# Tuning a minibinder against a halobacterial ferredoxin subunit

The surface covered by this binder consisted mostly of loops, plus a few strand residues, and mixed charged side chains with nonpolar ones. It belongs to a protein from Halobacteria, the ferredoxin subunit of a nitrite reductase or a ring-hydroxylating dioxygenase, and the sequence may represent just one domain.

Target sequence: MFFHRAYIPFVEMSERARLTTVETVRENRSWLFTIRDQYGEKDEAILVPCEDGVEAWINRCTHESQRLDAGRGAAIRDGKIICPKHGSMFDSCSGYCDNGEAADTTLPTVEIDVDGDTVYLTDDAATFVHEGGIDDGDGNVDEDDDDDGPASTSHIGL

Starting binder, 63 residues: SEKFVLEYEGRKYYAVMEYKESEDTYDIRFYDEDGEEILGDYKSKFKLTNEELQLIVDNYLNQ

Modelled complex:
Amino acid sequence: MFFHRAYIPFVEMSERARLTTVETVRENRSWLFTIRDQYGEKDEAILVPCEDGVEAWINRCTHESQRLDAGRGAAIRDGKIICPKHGSMFDSCSGYCDNGEAADTTLPTVEIDVDGDTVYLTDDAATFVHEGGIDDGDGNVDEDDDDDGPASTSHIGL
Amino acid sequence: SEKFVLEYEGRKYYAVMEYKESEDTYDIRFYDEDGEEILGDYKSKFKLTNEELQLIVDNYLNQ
Repeated sequence: MFFHRAYIPFVEMSERARLTTVETVRENRSWLFTIRDQYGEKDEAILVPCEDGVEAWINRCTHESQRLDAGRGAAIRDGKIICPKHGSMFDSCSGYCDNGEAADTTLPTVEIDVDGDTVYLTDDAATFVHEGGIDDGDGNVDEDDDDDGPASTSHIGL
Repeated sequence: SEKFVLEYEGRKYYAVMEYKESEDTYDIRFYDEDGEEILGDYKSKFKLTNEELQLIVDNYLNQ
């Protein structure tokens, strides 16, 4: 694997997308971001505190696709993420819900890694687009001549 | 039952929280300032605080 081959096509060195810090997630209750899945579709995910680190979950209640964090932080009580529509609660560390309309379901995970205080996206099925929700990528009306798609340069840094 | 005053983008909202002993849950109803119920059937296993209720309304309405 290891390189450095002026003539050898690669060794893929997958750069991990840097998301945020554990401290930032703790300060904001949750940290919302947008990914693009392996089919090119955008989706939302959140980082939430779990013990000394964080976990990442798809930002939708499993019952009715209600956003868990709609841009102002998820409601979290005693390590459980509260769905704002019907009150199902998802464990921040496992994503499991034991109550309400979403009982016996689990939030889809997004693979991340924590290195020191820094959180990286490591999910092979996801590409980081920008901080914030899908609609927070407001660079779509842009003067750049090569960026016509959903732009990811706007950030909702909390 | 206990009543809470909430706010979203300059408009008032209300939550009424009532413990249901038979289910060991809190039934919570949310209303807009005209008295129309929003969110529908909401049940929590915890007695929620005003701050938690406010955040729930924020996330529900900011869709």

All structures and binding outcomes here came from computation, and none from experiment. Each mutant carried a single edit and was compared with the reference, meaning the best design up to that point. The first reference was the starting binder, which could not be placed on the target with confidence.

## 1. E to S at position 52

The first edit shortened E52, in the binder's helix, and removed its charge. With the reference's placement uncertain, E52 had no known partners. The predicted effect was negative. The mutant could not be placed reliably either, so no contact explained the result.

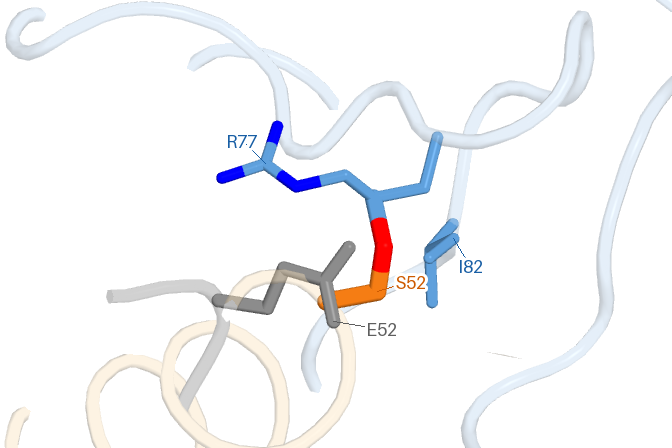
E to S at position 52 with target R77 and I82, showing the old side chain in gray, the new one in orange and target residues in blue. Dashes in these pictures mark polar contacts in a single prediction; some don't hold up in repeat predictions, and the text doesn't count them.

## 2. E to Q at position 52

Glutamine kept the length of E52, whose contacts were still unknown, but made it neutral. The modelled interaction got weaker. Placement remained uncertain, though the results for serine and glutamine together suggested that the negative charge mattered.

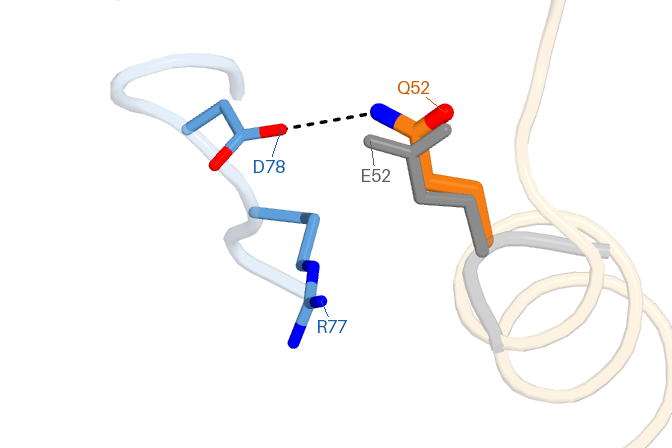
E to Q at position 52 with target R77 and D78, the old binder superimposed on the new pose.

## 3. E to K at position 52

This edit reversed the charge of E52, again with no dependable contacts to go on. Its predicted effect was negative, and no trustworthy pose emerged. All three replacements had removed the acid, hinting at a positive partner on the target. E52 stayed.

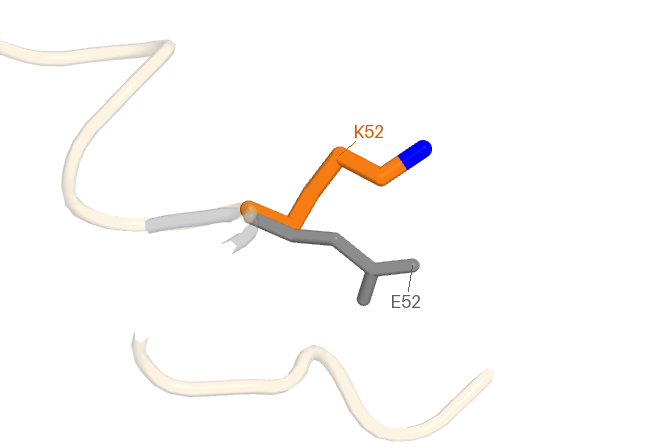
E to K at position 52, the old binder superimposed on the new pose, with no target residue near enough to draw.

## 4. Y to F at position 42

Binder Y42, in the fourth strand, had no assignable contacts, and the edit removed only its hydroxyl. The modelled interaction got much stronger, and this mutant became the reference.

The binder now had a credible pose, with F42 lying against target P84, K85, H86 and G87. Burying a hydroxyl without a hydrogen-bond partner is costly, so a plain aromatic ring probably fitted this close-set stretch better.

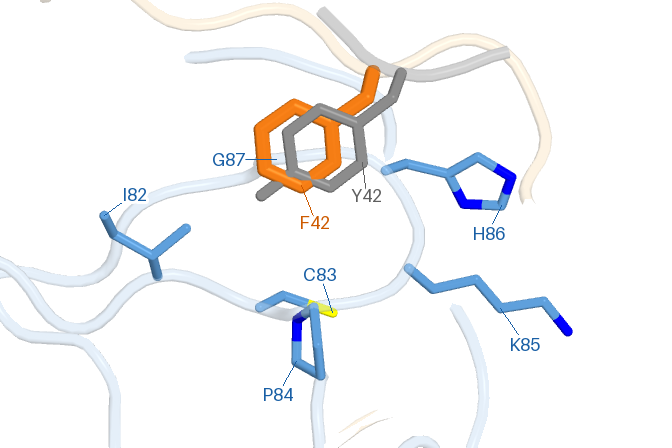
Y to F at position 42 with target residues I82 through G87.

## 5. L to F at position 48

Binder loop residue L48 only grazed target R77 and I82 before being enlarged to phenylalanine. The predicted effect was negative.

F48 did rest against I82, but binder K43 lost its backbone hydrogen bond with target H86, and binder K45 lost a salt bridge with target D98. Making room for the ring may have shifted the neighbouring chain, costing more than the added contact was worth.

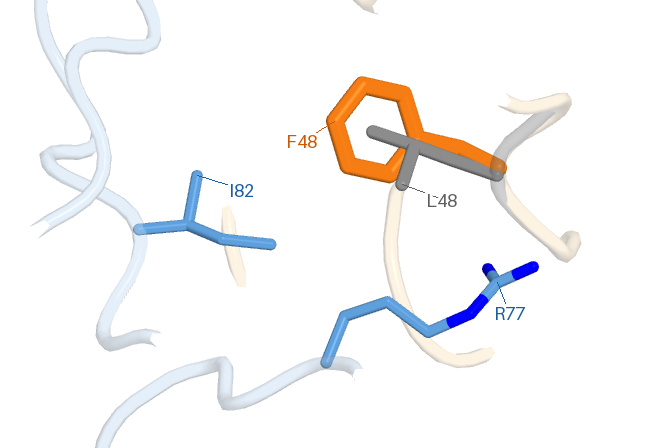
L to F at position 48 with target R77 and I82.

## 6. F to Q at position 46

F46, in the same binder loop, leaned on target R77 and M89. With polar glutamine in its place, the modelled interaction got far weaker, and the pose was no longer reliable. Methionine and the hydrocarbon stem of arginine both offer greasy surface, which an amide would probably cover poorly.

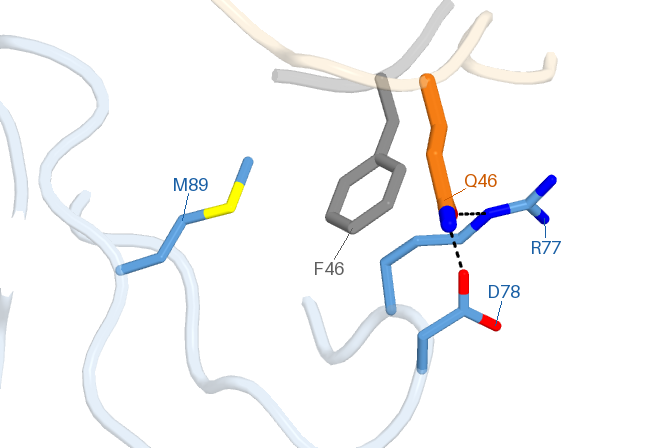
F to Q at position 46 with target R77, D78 and M89.

## 7. K to V at position 3

K3, in the binder's first strand, had no lasting contact with the target. Changing it to valine had a positive predicted effect, and V3 was carried forward.

Valine made no steady contact either, and binder D58 even lost a salt bridge with target R72, so the interface did not explain the gain. Valine suits β-strands and may have steadied the binder's own fold.

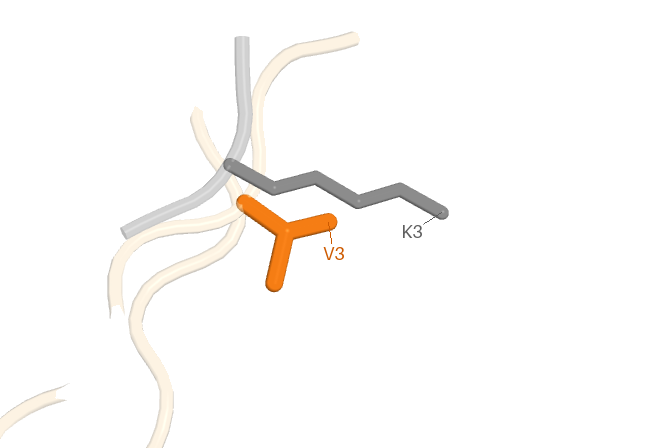
K to V at position 3, with no target residue near enough to draw.

## 8. L to F at position 39

Binder loop residue L39 sat against target K85, and the edit made it aromatic. The modelled interaction weakened.

F39 still met K85, but binder F42 gave up its own contact with that lysine and picked up target I82. The bulkier neighbour may have nudged F42 out of its preferred seat.

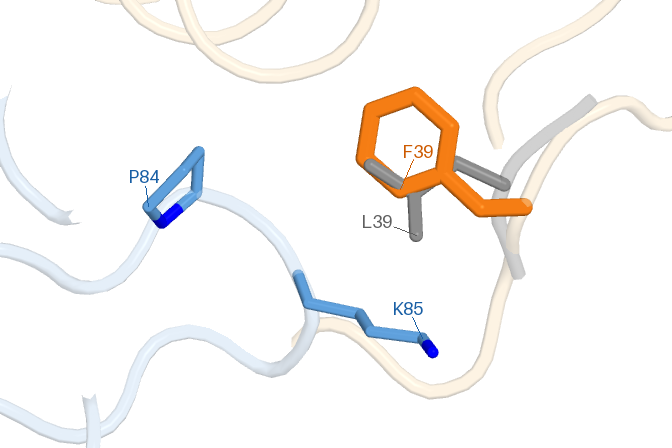
L to F at position 39 with target P84 and K85.

## 9. K to P at position 45

In the reference, binder loop residue K45 just brushed target M89. Proline strengthened the modelled interaction and joined the reference.

P45 made fuller contact with M89. Its compact nonpolar ring suits a methionine, and because proline restricts the backbone, it may also have held the loop in a shape that fitted the target.

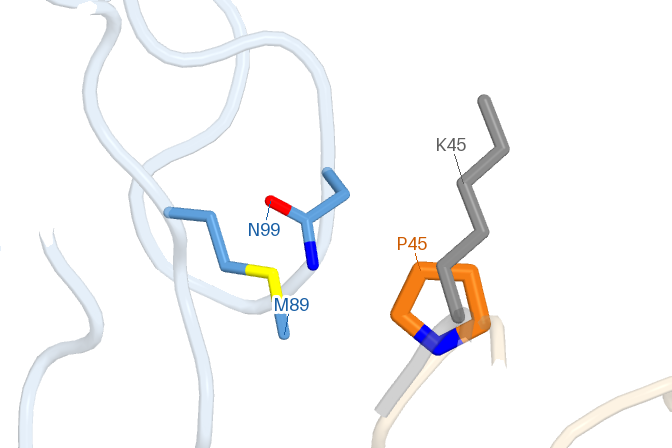
K to P at position 45 with target M89 and N99.

## 10. L to S at position 55

From the binder's helix, L55 pressed against target R29 and A75. The predicted effect of swapping it for serine was strongly negative.

S55 hydrogen-bonded to R29 and still touched A75, while binder Y8 gained contact with target R72 and binder D58 lost it. An exposed hydrogen bond competes with water, and this one probably could not repay the loss of leucine's nonpolar bulk.

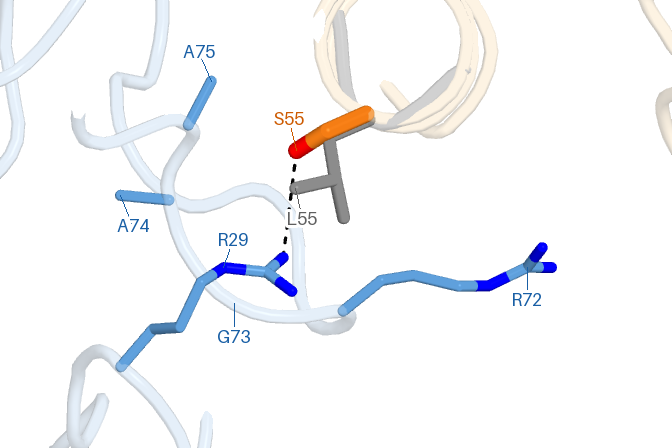
L to S at position 55 with target R29 and R72 through A75.

## 11. P to L at position 45

Here binder P45, resting on target M89, gave way to the larger, more flexible leucine. The modelled interaction became much weaker.

L45 also lay against M89, so the contacts did not account for the drop. Since proline had outperformed both lysine and leucine, its backbone constraint or compact shape likely mattered more than hydrophobicity alone.

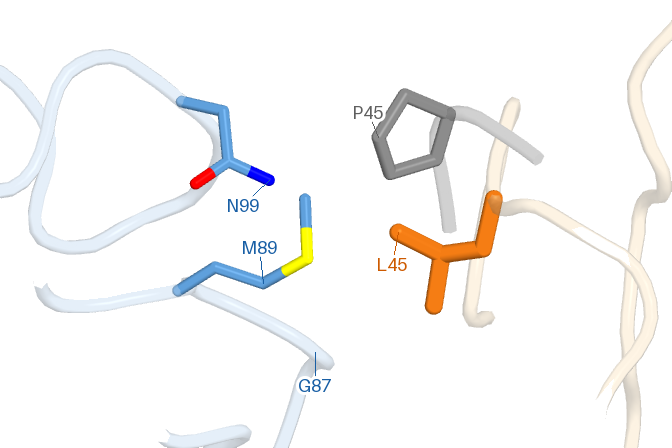
P to L at position 45 with target G87, M89 and N99.

## 12. F to L at position 42

Binder F42 covered the target from P84 to G87. Leucine kept the position nonpolar but removed the ring. The predicted effect was large and negative, and confidence in the pose disappeared.

Taken with the tyrosine result, this suggested a narrow requirement for a broad, flat aromatic face without a polar tip.

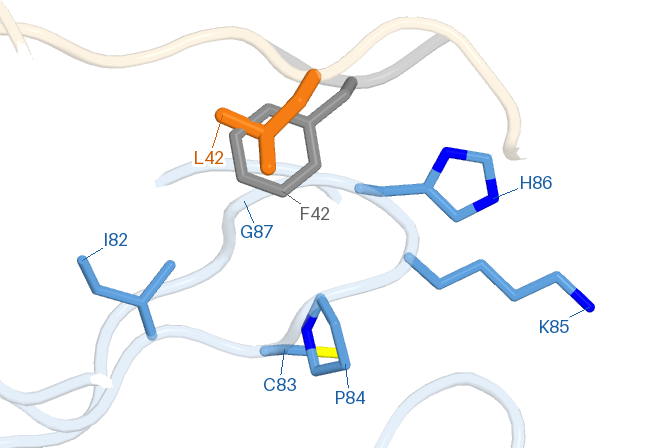
F to L at position 42 with target residues I82 through G87.

## 13. D to I at position 41

Binder loop residue D41 had only marginal contact with target H86. With isoleucine there, the modelled interaction weakened sharply.

I41 touched H86 just as lightly, but binder L39 and F42 both came away from target K85. Aspartate often supports turns that β-branched isoleucine accommodates poorly, so D41 may have been positioning its neighbours.

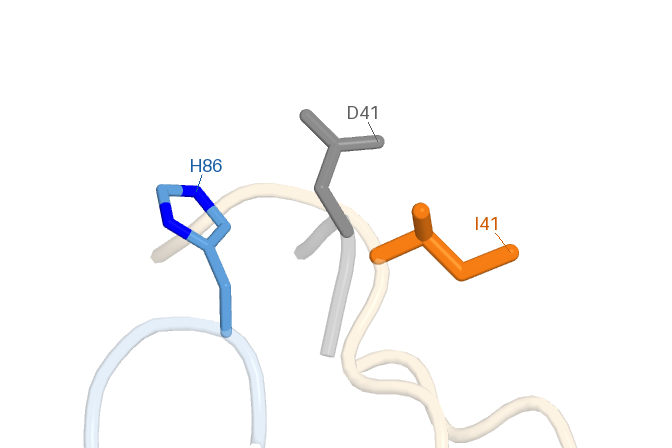
D to I at position 41 with target H86.

## 14. K to Y at position 43

K43, in the binder's fourth strand, formed a backbone-to-backbone hydrogen bond with target H86. Tyrosine at this position had a strongly negative predicted effect.

That bond vanished, leaving Y43 skimming H86 and G87, although binder N59 gained a hydrogen bond involving backbone with target Q66. The large ring probably pushed the strand out of alignment, showing how a side-chain edit can cost a main-chain contact.

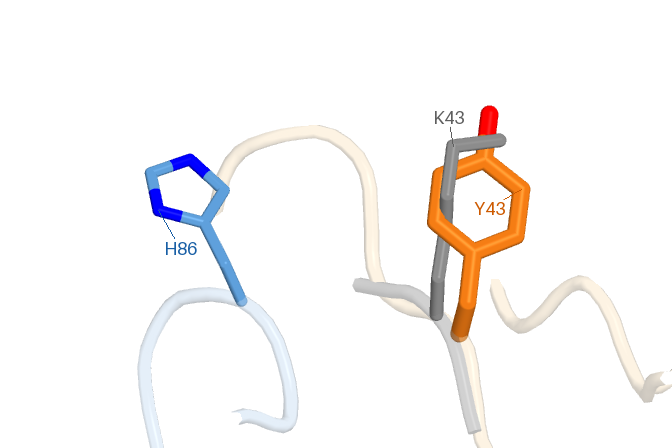
K to Y at position 43 with target H86.

## 15. F to L at position 46

Binder F46, still against target R77 and M89, was replaced by a smaller nonpolar residue. The modelled interaction got stronger, and L46 entered the reference.

Leucine kept the R77 contact but not the one with M89, while binder P45 gained contact with target N99. Trimming the ring may have let the loop settle closer. Given the glutamine result, this position seemed to need hydrophobic character, but not aromaticity.

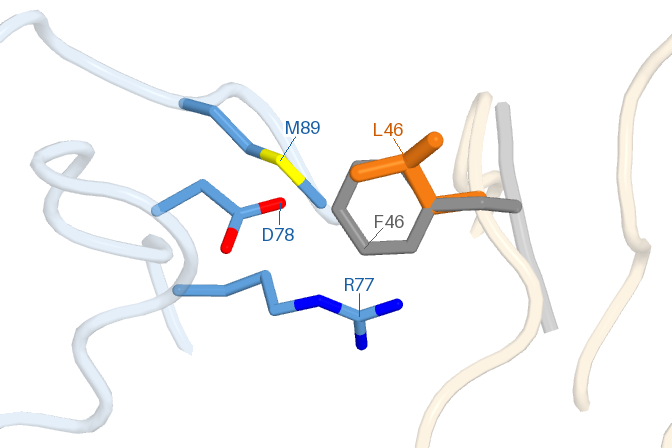
F to L at position 46 with target R77, D78 and M89.

## 16. Y to F at position 60

Y60, in the binder's helix, lay alongside target K85. Removing its hydroxyl had a negative predicted effect.

F60 kept the K85 contact, and binder E9 lost its salt bridge with target R72, with no obvious link to the edit. The hydroxyl may have suited the polar surroundings of the lysine. The same substitution thus had opposite predicted effects at positions 42 and 60.

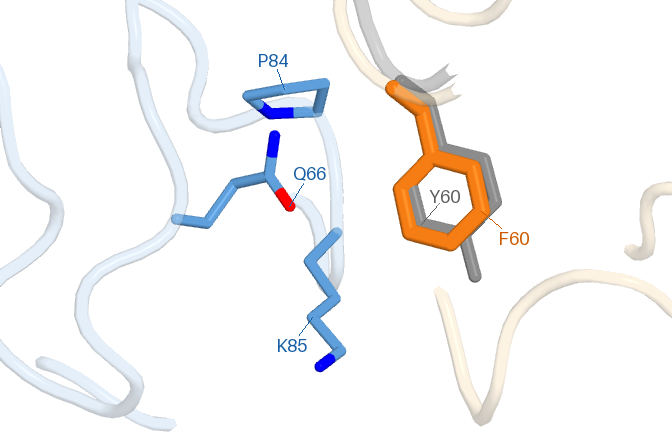
Y to F at position 60 with target Q66, P84 and K85.

## 17. T to E at position 49

Binder loop residue T49 made glancing contact with target R77, and the edit put a negative charge there. The modelled interaction got far weaker.

E49 did form a salt bridge with R77, but the binder adopted a different pose. The new acid may have competed with binder E52 for the arginine, or threonine may have been needed to shape the lead-in to the helix.

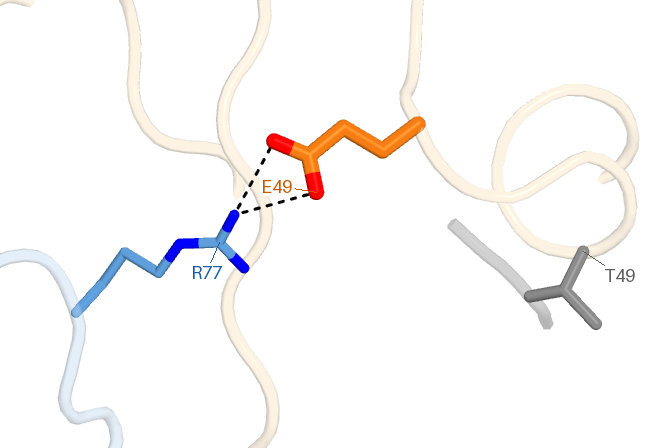
T to E at position 49 with target R77, the old binder superimposed on the new pose.

## 18. G to H at position 40

Binder loop residue G40 had no consistent target contact. The predicted effect of histidine was roughly neutral, so the reference kept glycine. H40 only brushed target K85 and H86, suggesting that there was room for a side chain but little for it to grip.

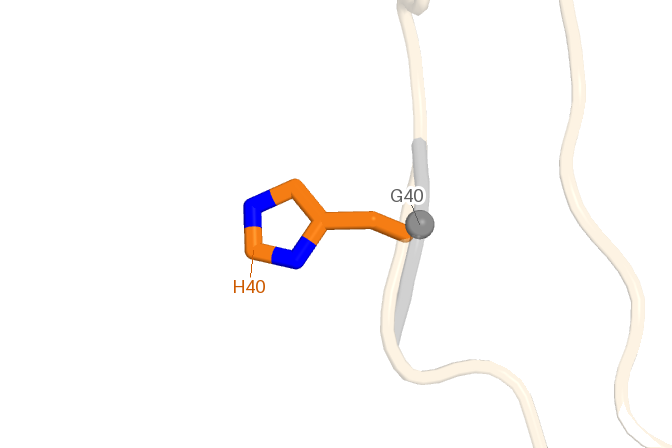
G to H at position 40, with no target residue near enough to draw.

## 19. E to D at position 52

In the reference, binder E52 lay against target R77 and formed a salt bridge with it. Shortening it to aspartate left the modelled interaction about the same, and E52 was retained.

D52 preserved both interactions. Binder L46 gained contact with target D78 and M89, and binder T49 hydrogen-bonded to R77, while binder K47 lost its backbone hydrogen bond to that arginine. Considered with serine, glutamine and lysine, which were tested on the starting binder, this suggested that charge mattered more than length.

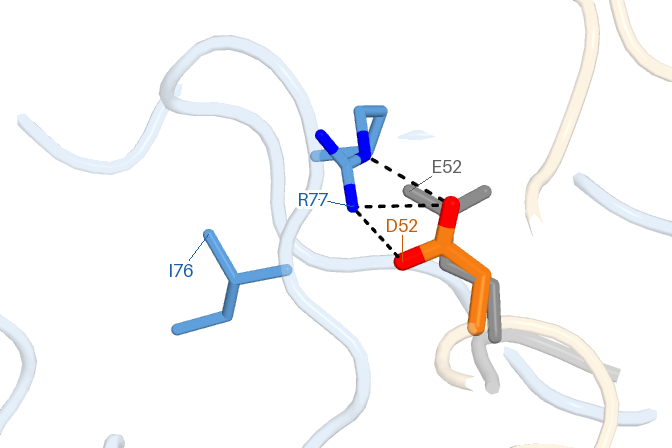
E to D at position 52 with target I76 and R77.

## The best design and what this target wants

The best design combined K to V at position 3, Y to F at position 42, K to P at position 45 and F to L at position 46. Its modelled interaction was far stronger than the starting binder's, and its interface was predicted with confidence.

Final sequence: SEVFVLEYEGRKYYAVMEYKESEDTYDIRFYDEDGEEILGDFKSPLKLTNEELQLIVDNYLNQ

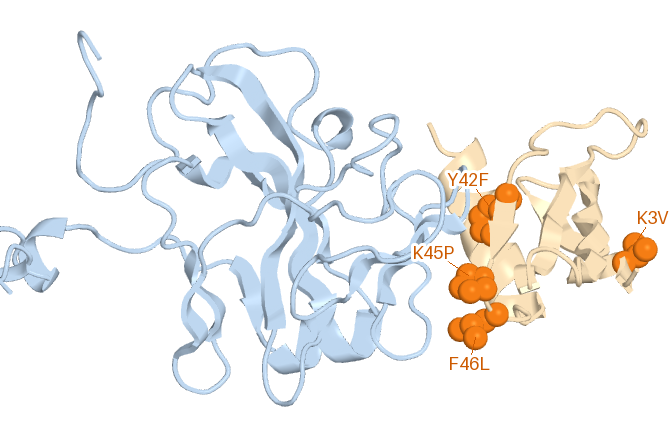
The final complex, with the target in pale blue, the binder in pale orange and side chains that differ from the start as orange spheres.

The predictions favored a phenylalanine at binder position 42, lying across target P84 to G87, with K43 bonded through its backbone to H86 and with L39 and Y60 against K85. In the following binder loop, they favored proline at 45 against target M89 and N99, and leucine at 46 against R77. That arginine was best served by an acid at binder position 52, while target R29 and A75 preferred nonpolar bulk at 55. Away from the interface, valine was favored at binder position 3.

Other contacts were modelled but never tested by an edit. Binder I56 met target I82 and P84, and binder N59 lay against D69, A70 and P84 while hydrogen-bonding to the backbone of A70 and G73. Binder N62 also bonded to the A70 backbone and joined E9 and D58 around target R72.

On the binder, the predictions argued against tyrosine or leucine at 42, polar replacements at 46 or 55, and new aromatic rings at 39, 43 or 48. They also disfavored giving up D41, P45, T49 or the hydroxyl of Y60 for the alternatives tried. Overall, they favored well-fitted nonpolar side chains and a preserved loop shape over extra polar contacts bought at the expense of that fit.